Integration host factor subunit alpha from Buchnera aphidicola belongs to a family of small bacterial proteins that bend DNA. Its binding site in this study combined a largely hydrophobic helical surface with a neighboring strand and loop, bordered by charged side chains.

Target sequence: MVLTKAEIAENLFEKLQLTKRDSKKFVEFFFEEMRNCLENGENVKLSGFGNFELKNKKERPGRNPKTGQNVLIKARRVVRFKAGQKLKKDIQRHLKYKK

Starting nanobody: QVQLVESGGGLVQPGGSLRLSCAASGSFSIGDILGWYRQAPGEQRESVASMLGTGYSTYADSVKGRFTISRDNAKNTVALQMNSLKPEDTAVYYCHAFRFGLEGDLSYWGQGTQVTVSS

Computed backbone of the complex, before any changes:
């Protein structure tokens, strides 16, 4: 089973007594706020869950996969998710129940 | 774990105003949905107002234009300003926080505060 934005919205609809429209908007707005923060160079901390952290990757040598020739991999900014301690623990409990 | 404590309920005449406040023991995050619900005797609990982060708010049709939900991140509070109160607004009002989680949804309720609108 893979959790999707549509499933999150359905869960909000069922749990919060919101309209389906508002539940969908809450999910959309949440991800838009995260995207805007990251786009502006700011990390996103979700208390009790984890952090989305920006990391700068340095320029390095690489290889063109089509031609095999050496190329320069440009410096870039990437996003890393780092699970918080509570989430790390909770994942272990779920694994135990799945044997 | 978040504990929620409501305050500001009371008796008020029709047309009056009250401001409910909800203090939280933990910090709210941008992923939290904060809300006010109400339940009148013999009725089911219903959503009154909810908000996510600093941007999106929604209201029950019966309270639009009269009630305003807001938050104060510095004080870890969420408030409900209730204007032009009607007898139909009489209920126990509950503060609610909902936090997304991988293992299931995390839902926290306050104990409730009574609002009575009566002549």
């Amino acid at each position: 089973m893979v959790l999707t934005k549509a499933e999150i919205a359905e869960n909000l609809f069922e749990k919060l007594q919101l309209t389906k429209r508002d539940s969908k908007k809450f999910v959309e707005f949440f991800f838009e706020e995260m995207r805007n923060c990251l786009e502006n160079g700011e990390n996103v901390k979700l208390s009790g869950f984890g952090n989305f952290e920006l990391k700068n990757k340095k320029e390095r040598p690489g290889r063109n996969p089509k031609t095999g020739q050496n190329v320069l991999i440009k410096a870039r900014r990437v996003v890393r998710f780092k699970a918080g301690q509570k989430l790390k623990k909770d994942i272990q409990r779920h694994l135990k129940y799945k044997k | 774990q978040v504990q929620l404590v409501e305050s500001g309920g009371g008796l008020v005449q029709p047309g009056g105003s009250l401001r409910l406040s909800c203090a939280a023991s933990g910090s709210f995050s941008i992923g939290d949905i904060l809300g006010w619900y109400r339940q009148a005797p013999g009725e089911q609990r219903e959503s009154v107002a909810s908000m996510l982060g600093t941007g999106y708010s929604t209201y029950a049709d019966s309270v639009k234009g009269r009630f305003t939900i807001s938050r104060d991140n510095a004080k870890n509070t969420v408030a409900l300003q209730m204007n032009s109160l009607k007898p139909e607004d009489t209920a126990v009002y509950y503060c609610h926080a909902f936090r997304f989680g991988l293992e299931g949804d995390l839902s926290y309720w306050g104990q409730g505060t009574q609002v009575t609108v009566s002549s």

All structures and binding effects described here were computed, and none was tested by experiment. Residues are numbered sequentially along each chain, not by an antibody scheme.

In the starting model, the nanobody's CDR2 covered the target's Phe26, Phe29 and Phe30, while CDR1 and CDR3 met around its Leu12 and Leu16. Framework residues Tyr37 and Arg45 made hydrogen bonds at the target's Leu16 and Gln17.

The first variant, I33V/R99K, altered Ile33 of CDR1, which rested against the target's Leu12, Leu16 and Phe26, and Arg99 of CDR3, which grazed its Ser47. It was predicted to bind more weakly than the start and had no reliable pose. Valine may have underfilled the hydrophobic patch, but the two changes could not be separated.

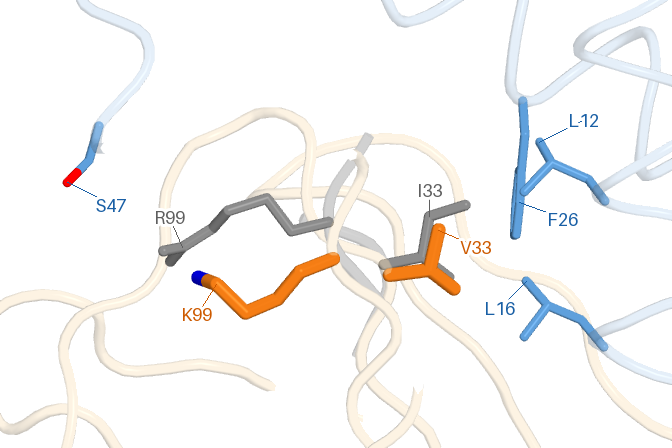
I33V/R99K beside the target's Leu12, Leu16, Phe26 and Ser47, with old side chains gray, new ones orange and target residues blue. The close-ups each come from a single predicted structure, whose polar contacts are dashed; only those that persist from model to model count as bonds in the text.

Y56R/R99K paired the same lysine with a replacement for CDR2's Tyr56, which hydrogen-bonded to the target's Asp22 and lay along Lys25, Phe26 and Phe29. Predicted affinity fell sharply, and the model found no convincing placement. Arginine might have been repelled by Lys25, although R99K could also have contributed.

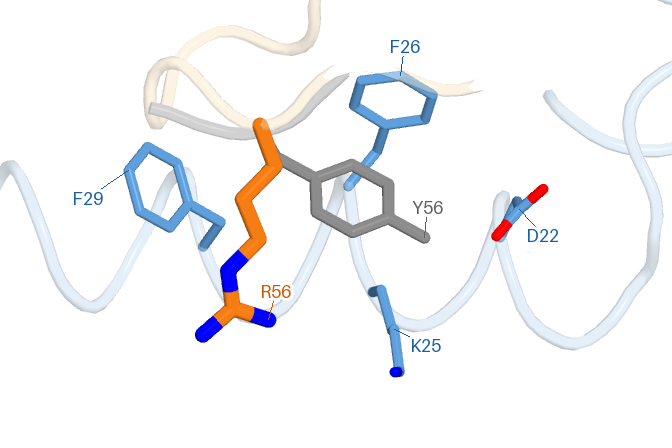
Y56R, laid onto the earlier pose, with target Asp22, Lys25, Phe26 and Phe29.

S50Y/Y56S exchanged Tyr56 for serine and enlarged the binder's Ser50, which sat against the target's Phe26. The variant scored far below the start, with its position uncertain. One ring may have crowded Phe26 while the loss of the other uncovered nearby hydrophobic surface.

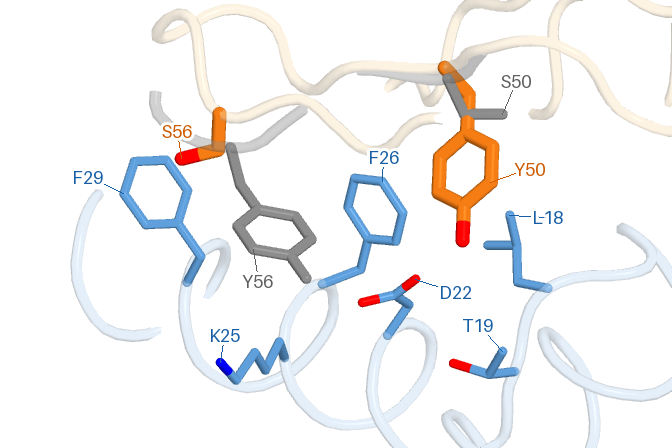
S50Y/Y56S, laid onto the earlier pose, near target Asp22, Phe26 and Phe29.

I30W/L52M changed Ile30 of CDR1, only loosely touching the target's Phe30, Met34, Val44 and Leu46, and Leu52 of CDR2, which contacted Phe26, Phe29 and Phe30. It was predicted to bind more tightly and became the running best. Trp30 settled against the target's Phe30, Glu33, Met34 and Leu46, while Met52 kept leucine's partners. The broad indole plausibly filled space that isoleucine had left open, though this pair alone could not establish that.

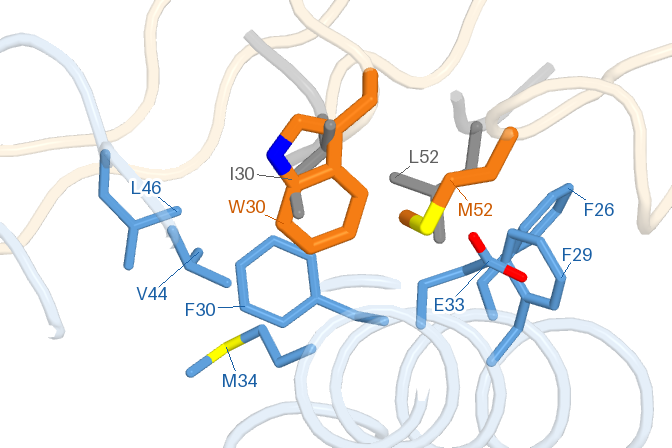
I30W/L52M with target Phe26, Phe29, Phe30, Glu33, Met34 and Leu46.

Y56P/T58V removed the hydroxyls through which the binder's Tyr56 and Thr58 bonded to the target's Asp22; both residues also touched Phe26. The pair was predicted to be neutral and was not kept. Pro56 still contacted the target's Phe26 and Phe29, and Val58 its Asp22 and Phe26, while the binder's Lys64 came near the like-charged target Arg21. Nonpolar contact apparently sufficed here without the hydrogen bonds.

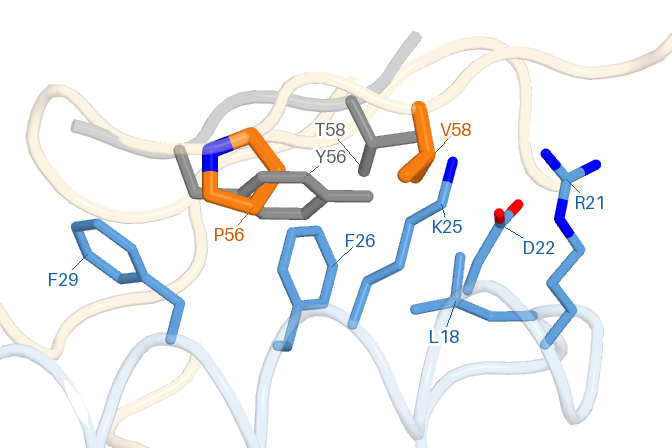
Y56P/T58V with target Arg21, Asp22, Phe26 and Phe29.

G53I/G55D added side chains to two CDR2 glycines that brushed the target's Phe29. By the model, this variant was far less likely to bind than the running best, and no pose was dependable. The loop may have needed glycine's small size or backbone freedom at one or both positions.

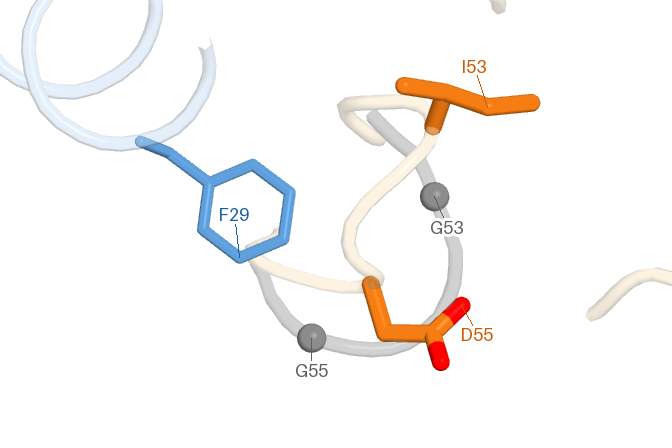
G53I/G55D, laid onto the earlier pose, beside target Phe29.

Y56G/T58I returned to the binder residues over the target's Asp22 and Phe26. Predicted affinity fell. Ile58 retained contact with both, but Gly56 scarcely reached Phe26 and Phe29. Elsewhere, the binder's Thr54 met the target's Glu33, and Ile33 lost touch with Leu12. Glycine probably offered less cover than tyrosine or proline, although the bulkier Ile58 may have shared responsibility.

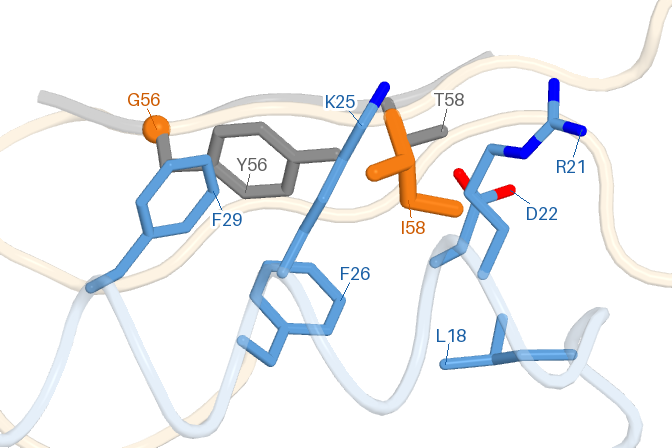
Y56G/T58I with target Asp22, Lys25, Phe26 and Phe29.

I33L/Y56E reshaped the binder side chain facing the target's Leu12, Leu16 and Phe26, and replaced the tyrosine bonded to its Asp22. The combination was predicted to be strongly deleterious and gave no settled complex. Glutamate would have brought negative charge near Asp22, and leucine's different branching may have fitted poorly.

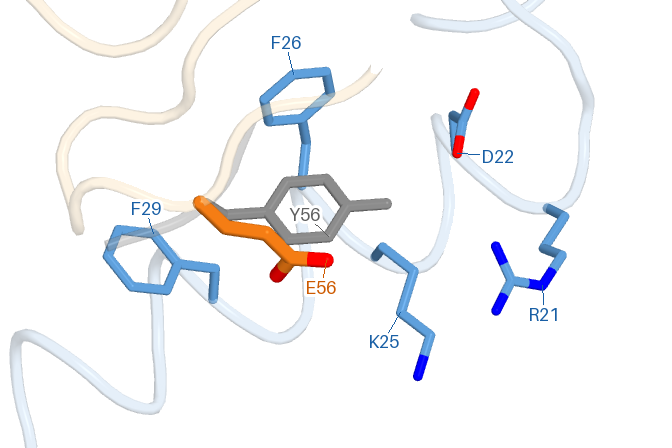
Y56E, laid onto the earlier pose, near target Asp22, Lys25 and Phe26.

I33E/T58I made the same Ile33 acidic and replaced Thr58, the other partner of the target's Asp22. It scored far below the running best and could not be placed reliably. Burying a carboxylate among leucines and a phenylalanine was the likelier cost, though neither change was tested alone.

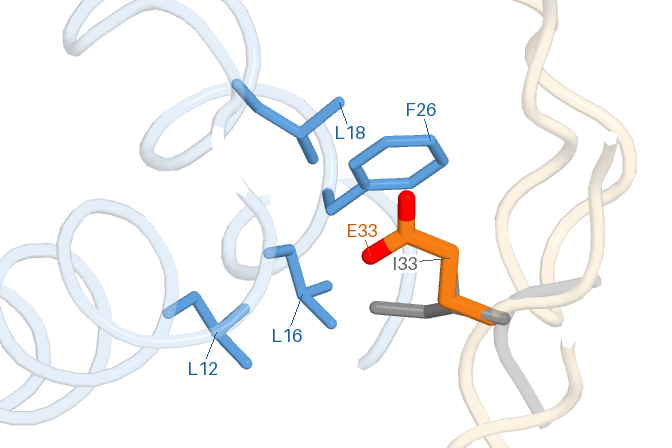
I33E, laid onto the earlier pose, with target Leu12, Leu16, Leu18 and Phe26.

G101Y placed a ring at a CDR3 position that had no lasting contact with the target. Predicted affinity rose, and the change was carried forward. Tyr101 lay against the target's Phe30, Leu46 and Phe49 and hydrogen-bonded to the Ser47 backbone. The binder's Trp30 also gained a bond to the target's Lys45 backbone, and Leu102 reached Gly48. The ring appeared to extend the interface over unused hydrophobic surface.

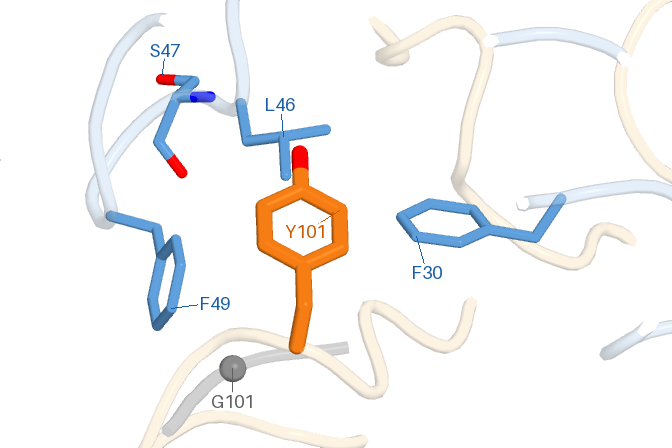
G101Y with target Phe30, Leu46, Ser47 and Phe49.

T58V, now alone, exchanged the binder hydroxyl bonded to the target's Asp22 for a methyl group. The variant scored about level with the running best, which stayed unchanged. The similarly shaped valine preserved contact with Asp22 and Phe26, suggesting that the hydrogen bond added little.

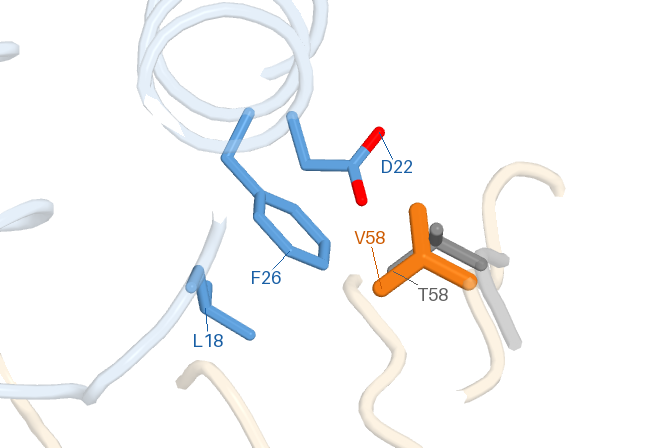
T58V with target Leu18, Asp22 and Phe26.

W30S removed the binder's indole, which by then spanned the target's Phe30, Glu33, Met34, Val44 and Leu46 and bonded to the Lys45 backbone. The variant was predicted to bind more weakly. Ser30 made no persistent contact, so this single change supported a real contribution from tryptophan in the model.

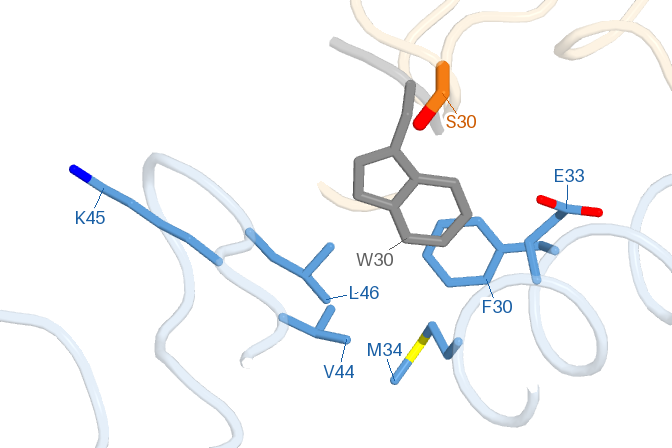
W30S with target Phe30, Glu33, Met34, Val44, Lys45 and Leu46.

Y101G/L102D took the CDR3 ring off the target's Phe30, Leu46 and Phe49 and made the neighboring leucine, at Gly48, acidic. It scored below the running best. Gly101 only skimmed the target's loop, and Asp102 had no stable partner. The binder's Trp30 lost its backbone bond and Phe100 its contact with target Ile8. A new salt bridge from Glu103 to the target's Lys86 apparently did not compensate.

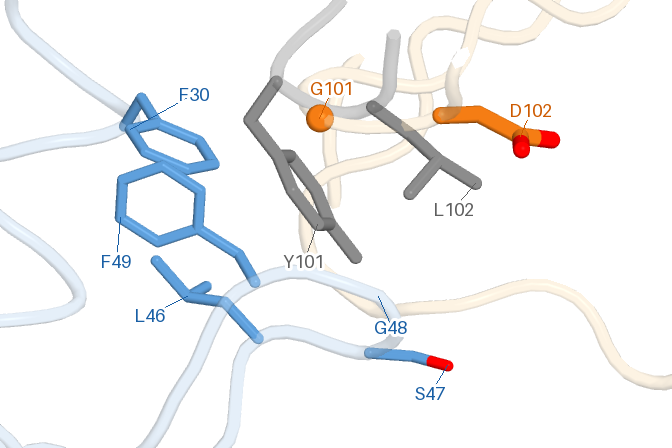
Y101G/L102D with target Phe30, Leu46, Ser47, Gly48 and Phe49.

G31F/F98M altered CDR1's Gly31, lightly touching the target's Phe30, and CDR3's Phe98, which lay against Leu12, Lys15 and Leu16. Predicted affinity dropped steeply, leaving no trustworthy pose. Crowding at position 31 or loss of the flat ring at 98 could each have been responsible.

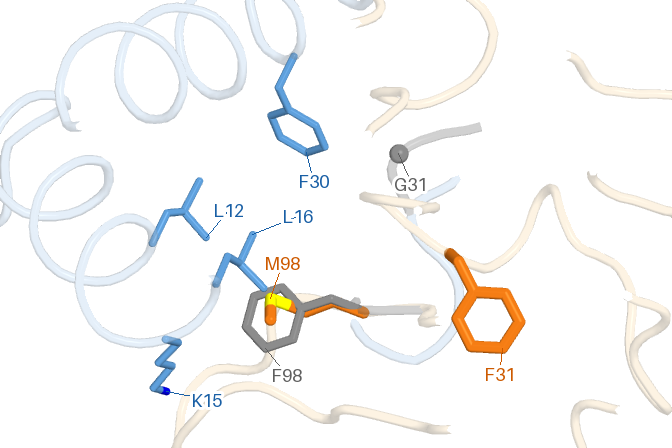
G31F/F98M, laid onto the earlier pose, with target Leu12, Lys15, Leu16 and Phe30.

S29D/L102T changed Ser29 of CDR1, which had no steady target contact, and Leu102 of CDR3, beside the target's Gly48. The pair was predicted to be beneficial and became the running best. Asp29 hydrogen-bonded to the side chain and backbone of the target's Ser47. Thr102 made only glancing contact, and Tyr101 gave up its Ser47 bond and its contact with Phe49. The carboxylate may have anchored this polar loop, but its share of the gain was not isolated.

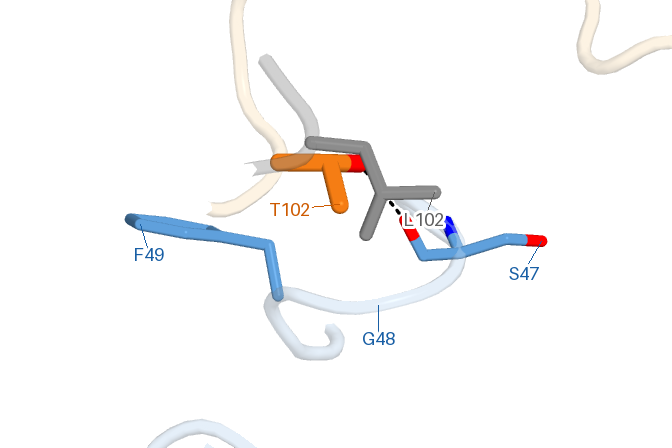
L102T with target Ser47, Gly48 and Phe49.

W30L/M52L put leucine in place of the binder's Trp30, spread between the target's helix and strand, and Met52, on its phenylalanine cluster. By the model, the variant was less likely to bind. Leu52 kept methionine's partners, but Leu30 held only the target's Glu33 and Met34. Tyr101 regained the target's Phe49 and Arg45 bonded to its Gln17, while Asp105 lost a salt bridge to its Lys15. As with serine, the smaller residue at position 30 was the probable cause.

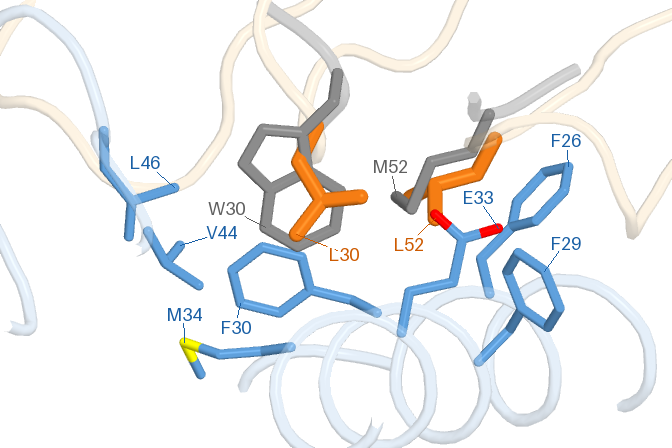
W30L/M52L with target Phe26, Phe29, Phe30, Glu33, Met34 and Leu46.

The best design overall carried S29D/I30W/L52M/G101Y/L102T. It was predicted to bind far more tightly than the start, with moderate confidence in the modeled interface.

Final nanobody: QVQLVESGGGLVQPGGSLRLSCAASGSFDWGDILGWYRQAPGEQRESVASMMGTGYSTYADSVKGRFTISRDNAKNTVALQMNSLKPEDTAVYYCHAFRFYTEGDLSYWGQGTQVTVSS

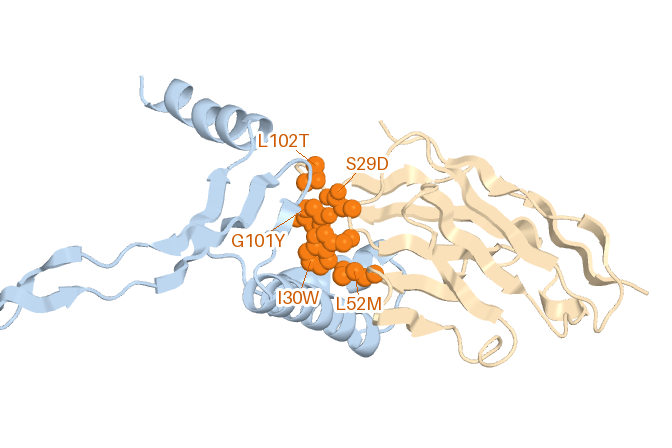
The final complex, with the target pale blue, the binder pale orange and side chains differing from the start as orange spheres.

For this target, the predictions favored broad hydrophobic coverage with polar contacts at the edges. The clearest preferences were for large aromatics at binder positions 30 and 101, flanking the target's Phe30 and Leu46. The binder's Ile33, Phe98 and Phe100 covered the patch around target Leu12, and Met52 its phenylalanine cluster. Position 56 accepted tyrosine or proline and position 58 threonine or valine, suggesting that nonpolar contact mattered more than bonding to the target's Asp22. At the rim, Asp29, introduced with Thr102, engaged the target's Ser47, while Glu103 and Asp105 paired with its Arg93 and Lys15, though Glu103 also lay near its Asp90.

The predictions disfavored shrinking residue 30 or 101. On the less certain evidence of paired changes, they also weighed against replacing Ile33 or Phe98, putting charged residues, serine or glycine at 56, and adding bulk at 31, 50, 53 or 55.